# Tuning a minibinder against a DUF1905 domain

The target is a DUF1905 domain-containing protein from Actinomycetes.

Target sequence: MAVEFRGTVRQWRDDKPGGLAVVDVPADLVGQLGGRRQMRVSGTLEGAPFAGSTMLVAGGGLCVGVSRAALRAAGASVGDDVDLSISPAAGESGTRSHA

Starting binder: PRSLWDRLSPEQKRQLDELVEEARRRPSRRAAIRAFRRILGLPPEEAEIFSSQFQMGLQYYGDIPDTPEGAAEREAFFRFLLRQVERARRARAR

Co-folded model of the target and the binder:
């Protein structure tokens, strides 16, 4: 089941301005992603096909990693509010996953 | 006050470098968590944050060359990861 939300694109590393961006997952939706702390996800970013991964943030929640290529494909930039629709990628729900 | 990175021994830093190569060959969240707890002495919740962001960096940044520039980039990455641990500690300490 896809998780849908709107969030602001922010820089992941403050020392790498051209690097990976992230979008925080709203806390009330984190459980719908199946409880894994890092997983591959797929869906759409601003309606464009999207694939990425989640990770834990220092405050205890999750964020979605968004490459600069994914931002360009969606026509979005760091600082923009974007719509994401994501679900665990194929294989993340199976017994073969290590995440 | 010194950062967590600056308090690490040379041996701990060497072990972190070795972990990068092992994690590239055989990615495992559980193994990475165990290694970070052993090398850094982190409690489980800190090791989970560190390990999750470590795996993201390996996935996104790809190969970091075995050059002085690559070594500096690995150091910057570990410094960033340890700052996330420090941030988590501050959030809990209130």
């Amino acid at each position: 089941m896809a998780v849908e939300f709107r969030g602001t694109v922010r820089q992941w590393r403050d020392d790498k301005p051209g690097g990976l961006a992230v979008v925080d997952v709203p806390a009330d939706l984190v459980g719908q992603l199946g409880g894994r702390r890092q997983m591959r996800v797929s869906g759409t970013l601003e309606g464009a096909p999207f694939a990425g991964s989640t990770m834990l943030v220092a405050g205890g929640g999750l964020c979605v990693g968004v490459s600069r290529a994914a931002l360009r494909a969606a026509g979005a930039s760091v600082g923009d509010d974007v719509d994401l629709s994501i679900s665990p990628a194929a294989g993340e729900s199976g017994t073969r996953s290590h995440a | 006050p010194r950062s967590l990175w600056d308090r690490l021994s040379p041996e701990q830093k060497r072990q972190l470098d070795e972990l990068v190569e092992e994690a590239r060959r055989r990615p495992s969240r559980r193994a990475a968590i165990r290694a970070f707890r052993r090398i850094l002495g982190l409690p489980p919740e800190e090791a989970e944050i560190f390990s999750s962001q470590f795996q993201m960096g390996l996935q996104y940044y790809g190969d970091i060359p075995d050059t002085p520039e690559g070594a500096a980039e690995r150091e910057a990455f570990f410094r960033f990861l340890l700052r996330q641990v420090e941030r988590a500690r501050r959030a809990r300490a209130r």

All structures and binding outcomes here come from prediction rather than experiment.

## 1. p.Met56Ala + p.Phe80Asp

The starting binder is our initial reference. Its Met56, in helix 3, rests against target Trp12, Leu20, Ser53, Thr54 and Met55, while Phe80, in helix 4, contacts target Trp12 and Arg13. On a quick pass, these swaps seem to hurt predicted binding badly.

No reliable bound arrangement emerges. Shrinking one hydrophobic side chain and replacing another with a charge probably strips the cover from target Trp12, though their effects can't be separated. The reference stays.

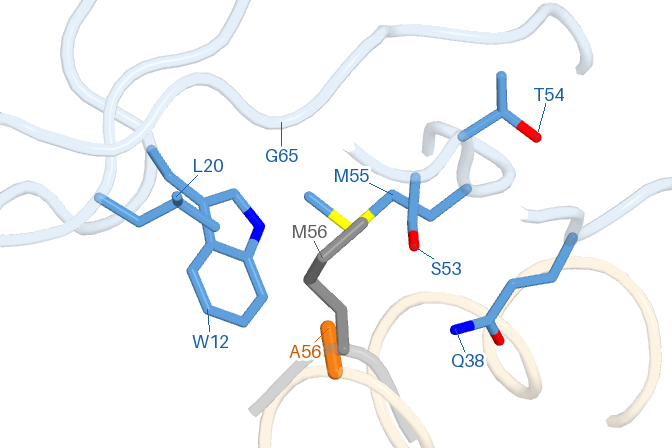
Binder p.Met56Ala overlaid on the reference pose near target Trp12, Leu20 and Met55, with the old side chain gray, the new one orange and target residues blue. Throughout, dashed lines are the polar contacts of just the one model drawn; the text goes by what most predictions agree on, which may be fewer bonds.

## 2. p.Asp63Pro

Binder Asp63 sits in a loop, with no consistent target contact. Incorporating this swap is predicted to boost affinity.

Proline makes no lasting contact either, and binder Glu48 stops packing against target Arg37, so contacts don't explain the gain. Proline may stiffen the loop between helices 3 and 4. This becomes the reference.

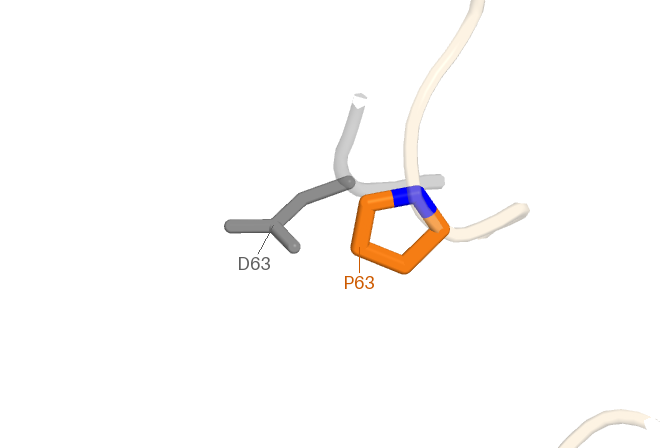
Binder p.Asp63Pro, with no target residue near enough to draw.

## 3. p.Tyr60Leu

Binder Tyr60, in helix 3, lies against target Leu20 and Ser67. After the swap, the binder is expected to show about the same affinity as the reference.

Leucine keeps target Leu20 and exchanges Ser67 for Trp12. Binder Tyr61 shifts its hydrogen bonding from the target's Leu20 backbone to Arg13. Hydrophobic contact without a ring appears sufficient at position 60. The swap isn't kept.

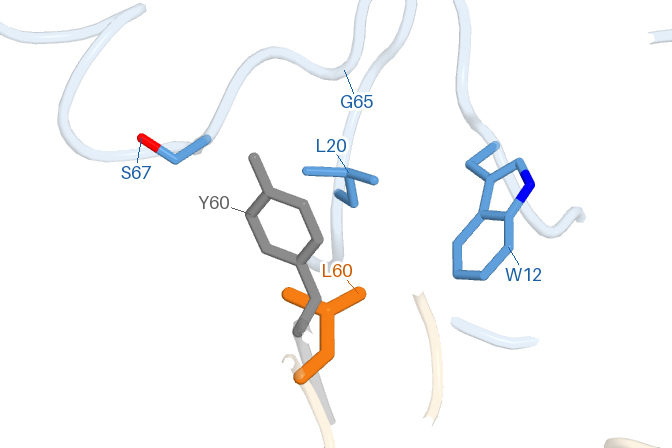
Binder p.Tyr60Leu beside target Trp12, Leu20 and Ser67.

## 4. p.Met56Ser + p.Phe80Trp

In the reference, binder Met56 touches target Leu20, Ser53, Thr54 and Met55, and binder Phe80 touches target Trp12 and Arg13. Under this variant, the modelled interaction is strongly disfavoured.

Serine contacts only target Trp12. Binder Trp80 keeps the old partners, reaches target Asp15 and hydrogen-bonds to Asp14, which also gains a salt bridge from binder Arg87. However, binder Gln53 loses its hydrogen bond to target Trp12 and its packing on Met55, and binder Tyr60 leaves target Ser67. I suspect serine is too small and polar to fill methionine's space, but neither swap is tested alone. Both are dropped.

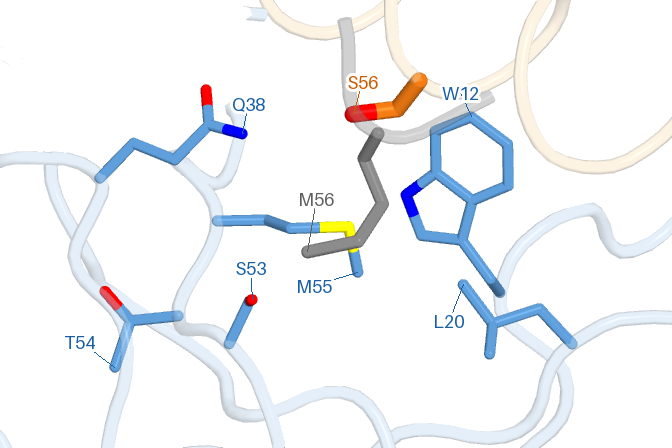
Binder p.Met56Ser among target Trp12, Leu20, Ser53, Thr54 and Met55.

## 5. p.Ala76Trp

Binder Ala76, in helix 4, only grazes target Arg13 and Asp15. Computed affinity after the swap stands below that of the reference.

Tryptophan merely brushes the same residues, and binder Phe77 loses contact with target Trp12. The bulky ring may disturb its neighbour while finding no pocket on this charged loop. Alanine stays.

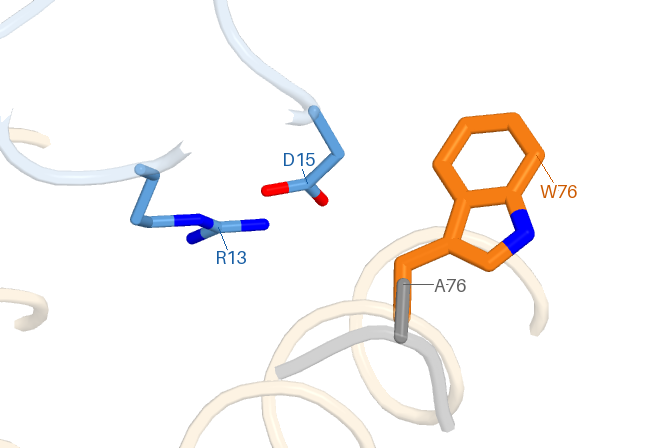
Binder p.Ala76Trp near target Arg13 and Asp15.

## 6. p.Ile33Val + p.Ile49Val

Binder Ile33, in helix 2, has no regular target partner, whereas Ile49, in helix 3, leans on target Leu56. Predicted binding by this variant surpasses that of the reference.

Binder Val33 stays out of the interface, but Val49 spans target Leu56, Val57 and Ala58. Binder Gln53 loses its hydrogen bond to target Trp12 in this model. A shorter hydrophobic side chain may seat the helix better against the target strand, although either swap could be responsible. Both enter the reference.

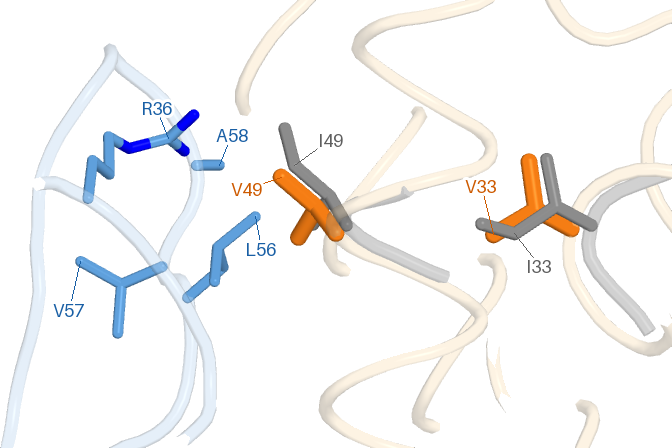
Binder p.Ile33Val + p.Ile49Val, with target Arg36, Leu56, Val57 and Ala58.

## 7. p.Ser52Ala + p.Glu73Asp

Binder Ser52, in helix 3, hydrogen-bonds to target Gln38 and the backbone of Leu56, and also packs against Leu56. Binder Glu73, in helix 4, forms salt bridges with target Arg13 and Lys16. At first look, the pair seems to hurt predicted binding severely.

Aspartate preserves the salt bridges, while alanine keeps the packing but loses the hydrogen bonds. Binder Met56 also leaves target Leu20 and Ser53, though binder Tyr61 picks up target Trp12. The missing hydroxyl is the likelier cause, since it ties the helix to the target strand, but the shorter acid could contribute. Neither swap is kept.

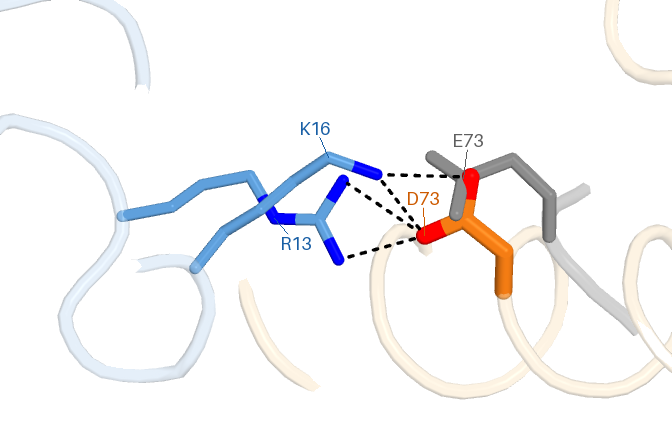
Binder p.Glu73Asp facing target Arg13 and Lys16.

## 8. p.Ala32Ser + p.Pro43Ser

Neither binder Ala32, in helix 2, nor Pro43, in a loop, holds a contact with the target. Incorporating both swaps is expected to raise affinity.

The serines don't engage the target either, so the interface offers no explanation. An effect on the binder's own fold is possible. The pair joins the reference.

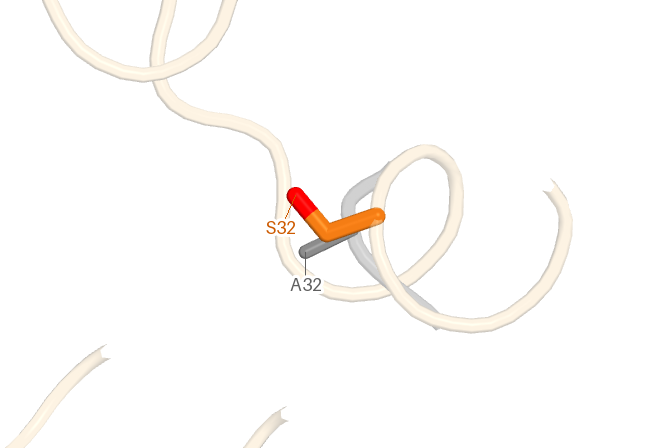
Binder p.Ala32Ser, with no target residue within drawing range.

## 9. p.Ala71Arg + p.Val85Leu

Binder Ala71 and Val85 are in helix 4, both without persistent target contacts. After these swaps, the binder shows rough parity with the reference in predicted affinity.

Neither longer side chain finds a target partner, which probably explains the indifference. The reference is unchanged.

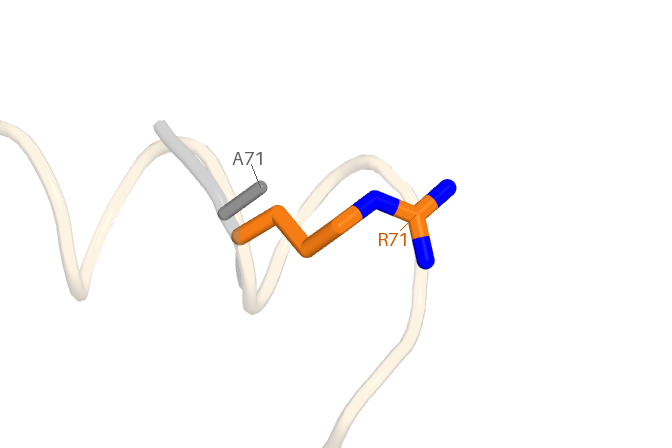
Binder p.Ala71Arg, with no target residue close enough to show.

## 10. p.Gln55Trp

Binder Gln55, in helix 3, just brushes target Gln38. Under this variant, the modelled interaction is essentially unaffected.

Tryptophan reaches Ala99, the target's last residue, and binder Met56 adds contact with target Thr54. A chain end is often mobile and may offer little grip. Glutamine stays.

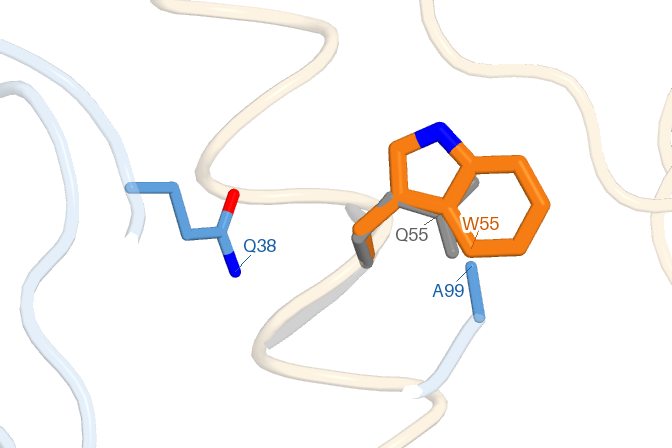
Binder p.Gln55Trp with target Gln38 and Ala99.

## 11. p.Gln53Asp + p.Phe77Ile

Binder Gln53, in helix 3, packs against target Trp12 and Met55 and hydrogen-bonds to Trp12 and the Leu56 backbone. Binder Phe77, in helix 4, rests on target Trp12 and Arg13. Predicted affinity after these swaps stands far below that of the reference.

The prediction settles on no convincing complex. Aspartate is shorter, charged and lacks glutamine's side-chain hydrogen-bond donor, while isoleucine lacks a flat aromatic face. Either could undermine the fit around target Trp12, and both are discarded.

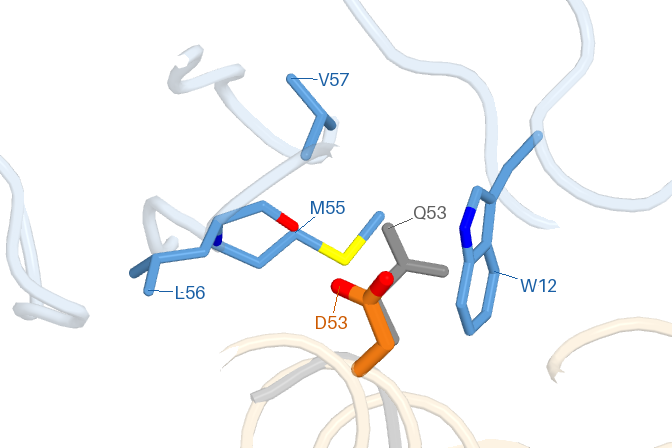
Binder p.Gln53Asp overlaid on the reference pose near target Trp12, Met55, Leu56 and Val57.

## 12. p.Ser51Ala

Binder Ser51, in helix 3, has no stable target contact. Computed binding by this variant resembles that of the reference.

Alanine has none either. This hydroxyl appears dispensable, probably because it lacks the target partners of neighbouring Ser52. The swap isn't carried forward.

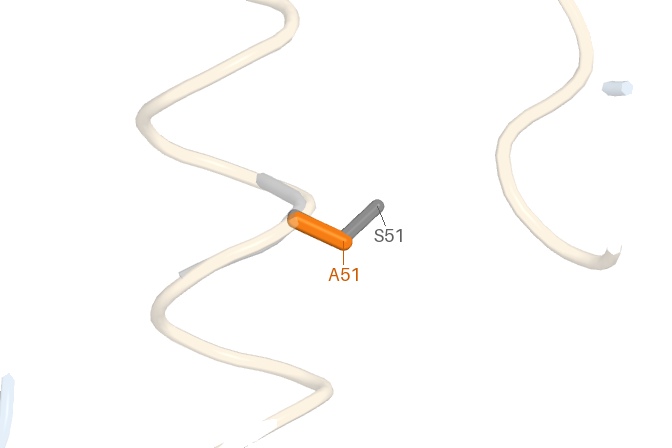
Binder p.Ser51Ala, with no target residue near enough to appear.

## 13. p.Asp66Ala

Binder Asp66 is a loop residue without a regular target partner. On a quick pass, the swap seems binding-neutral in the prediction.

Alanine also stays clear of the target, suggesting this charge matters little to the interface. The reference stands.

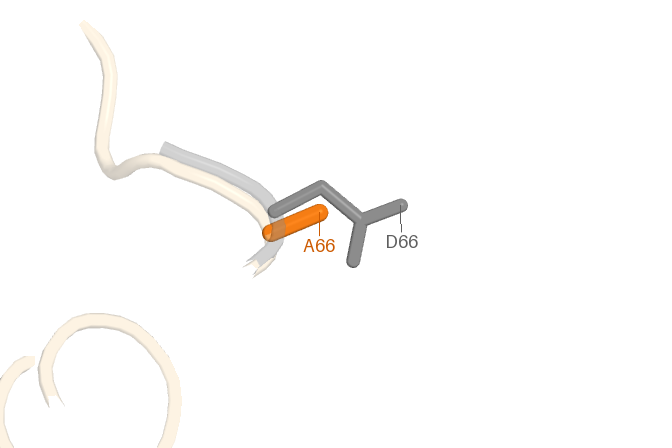
Binder p.Asp66Ala, with no target residue in drawing range.

## 14. p.Ala71Arg

Binder Ala71, which lacks a lasting target contact, now changes alone. Incorporating arginine is not expected to alter affinity appreciably.

It again finds no partner. This suggests design 9 wasn't hiding two opposing effects. Alanine stays.

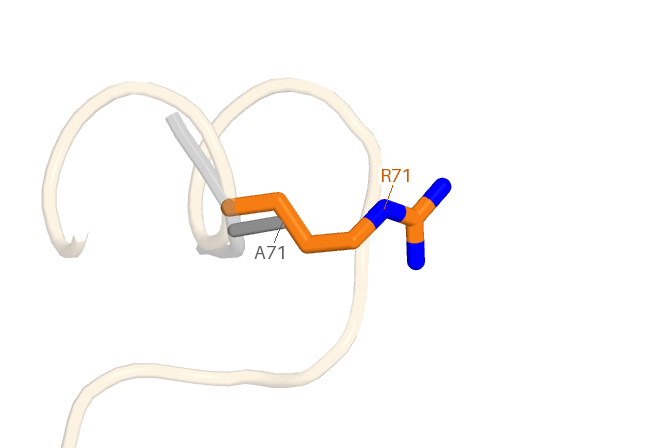
Binder p.Ala71Arg, without any target residue near enough to draw.

## 15. p.Tyr60Phe

Binder Tyr60 currently lies against target Gly19, Leu20 and Ser67. After the swap, modelled affinity is about on par with the reference.

Phenylalanine keeps all those contacts. Together with leucine in design 3, this suggests the position supplies hydrophobic packing and needs no hydroxyl. The reference keeps tyrosine.

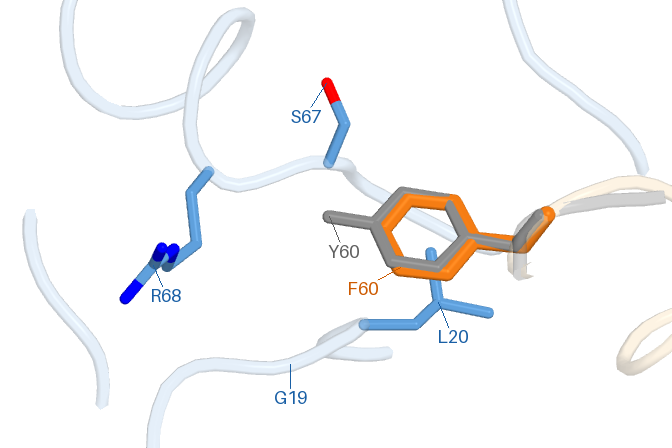
Binder p.Tyr60Phe beside target Gly19, Leu20, Ser67 and Arg68.

## 16. p.Val49Asn + p.Gln53Tyr

Binder Val49 covers target Leu56, Val57 and Ala58. Binder Gln53 packs on target Trp12 and Met55, with hydrogen bonds to Trp12 and the Leu56 backbone. Under this variant, the predicted interaction is heavily disfavoured.

Asparagine hardly reaches target Leu56. Tyrosine packs on target Trp12 and bonds to the backbone of Leu56 and Ala58, but gives up Met55 and the Trp12 hydrogen bond. Binder Ser52 lets go of target Leu56, and binder Glu45 loses its salt bridge to target Arg36. New contacts from binder Tyr61 to target Trp12 and Arg13, and from binder Gln84 to target Ala58, evidently don't compensate. A polar residue on a hydrophobic patch, a bulky ring, or both may unseat helix 3. Neither is kept.

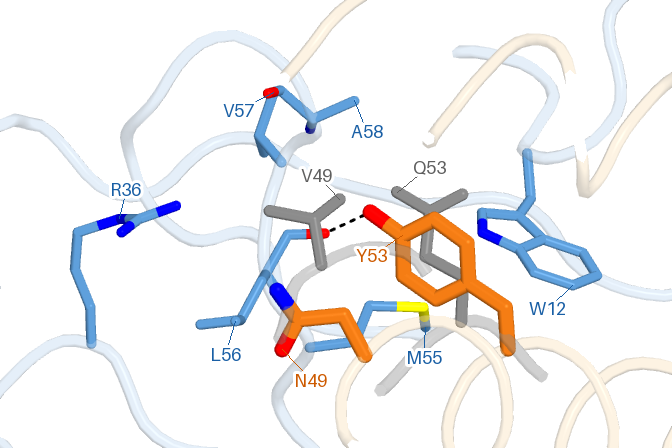
Binder p.Val49Asn + p.Gln53Tyr, with target Trp12, Arg36, Met55, Leu56, Val57 and Ala58.

## 17. p.Gln55Trp + p.Asp66Ala

Binder Gln55 skims target Gln38, and binder Asp66 has no consistent partner. Expected affinity after both swaps stands about level with the reference.

Tryptophan only grazes target Gln38 this time, alanine stays out of contact, and binder Met56 again picks up target Thr54. The earlier contact with target Ala99 looks incidental. Both swaps are left out.

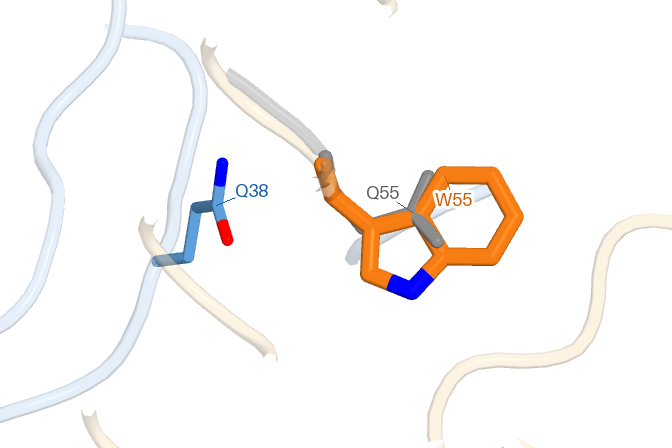
Binder p.Gln55Trp next to target Gln38.

## 18. p.Gln55Trp + p.Ala71Arg

Binder Gln55 lightly touches target Gln38, while binder Ala71 sits outside the interface. Predicted binding by this variant resembles that of the reference.

Tryptophan remains marginal against target Gln38, and arginine remains unpartnered. These individually neutral swaps apparently add nothing together, so the reference stays.

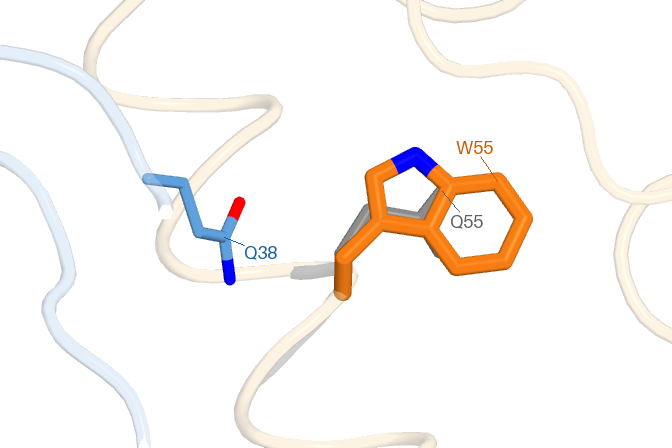
Binder p.Gln55Trp alongside target Gln38.

## What this target wants

The best overall is design 8, carrying p.Ala32Ser + p.Ile33Val + p.Pro43Ser + p.Ile49Val + p.Asp63Pro. It is predicted to bind far better than the start, with a confidently modelled interface.

Final binder: PRSLWDRLSPEQKRQLDELVEEARRRPSRRASVRAFRRILGLSPEEAEVFSSQFQMGLQYYGPIPDTPEGAAEREAFFRFLLRQVERARRARAR

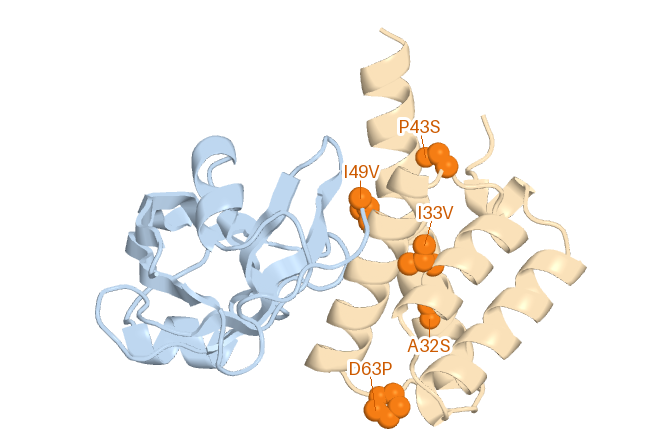
The final complex, with the target pale blue, the binder pale orange and side chains that differ from the start as orange spheres.

The predictions favour binder helix 3 seated against the target strand around Leu56. That means a compact hydrophobic residue at binder position 49, a hydrogen-bonding serine at 52, glutamine at 53 linking target Trp12 to the strand, and methionine at 56 filling the space by target Trp12, Leu20 and Met55. Binder position 60 accepts tyrosine, phenylalanine or leucine, while Tyr61 bonds to the target's Leu20 backbone.

On binder helix 4, the models favour keeping Phe77 and Phe80 against target Trp12 and Arg13. Complementary charges line the edges: binder Glu45 pairs with target Arg36, binder Glu73 with target Arg13 and Lys16, and binder Arg83 with target Asp14.

The predictions argue against tryptophan at binder position 76, and against shrinking Met56, removing the Ser52 hydroxyl, making position 49 polar or replacing Gln53, although those last four warnings rest on paired swaps. The swaps tried at binder positions 51, 55, 66, 71 and 85 make little computed difference. The favoured approach preserves the central contacts and explores modest changes around them, including in loops that don't touch the target.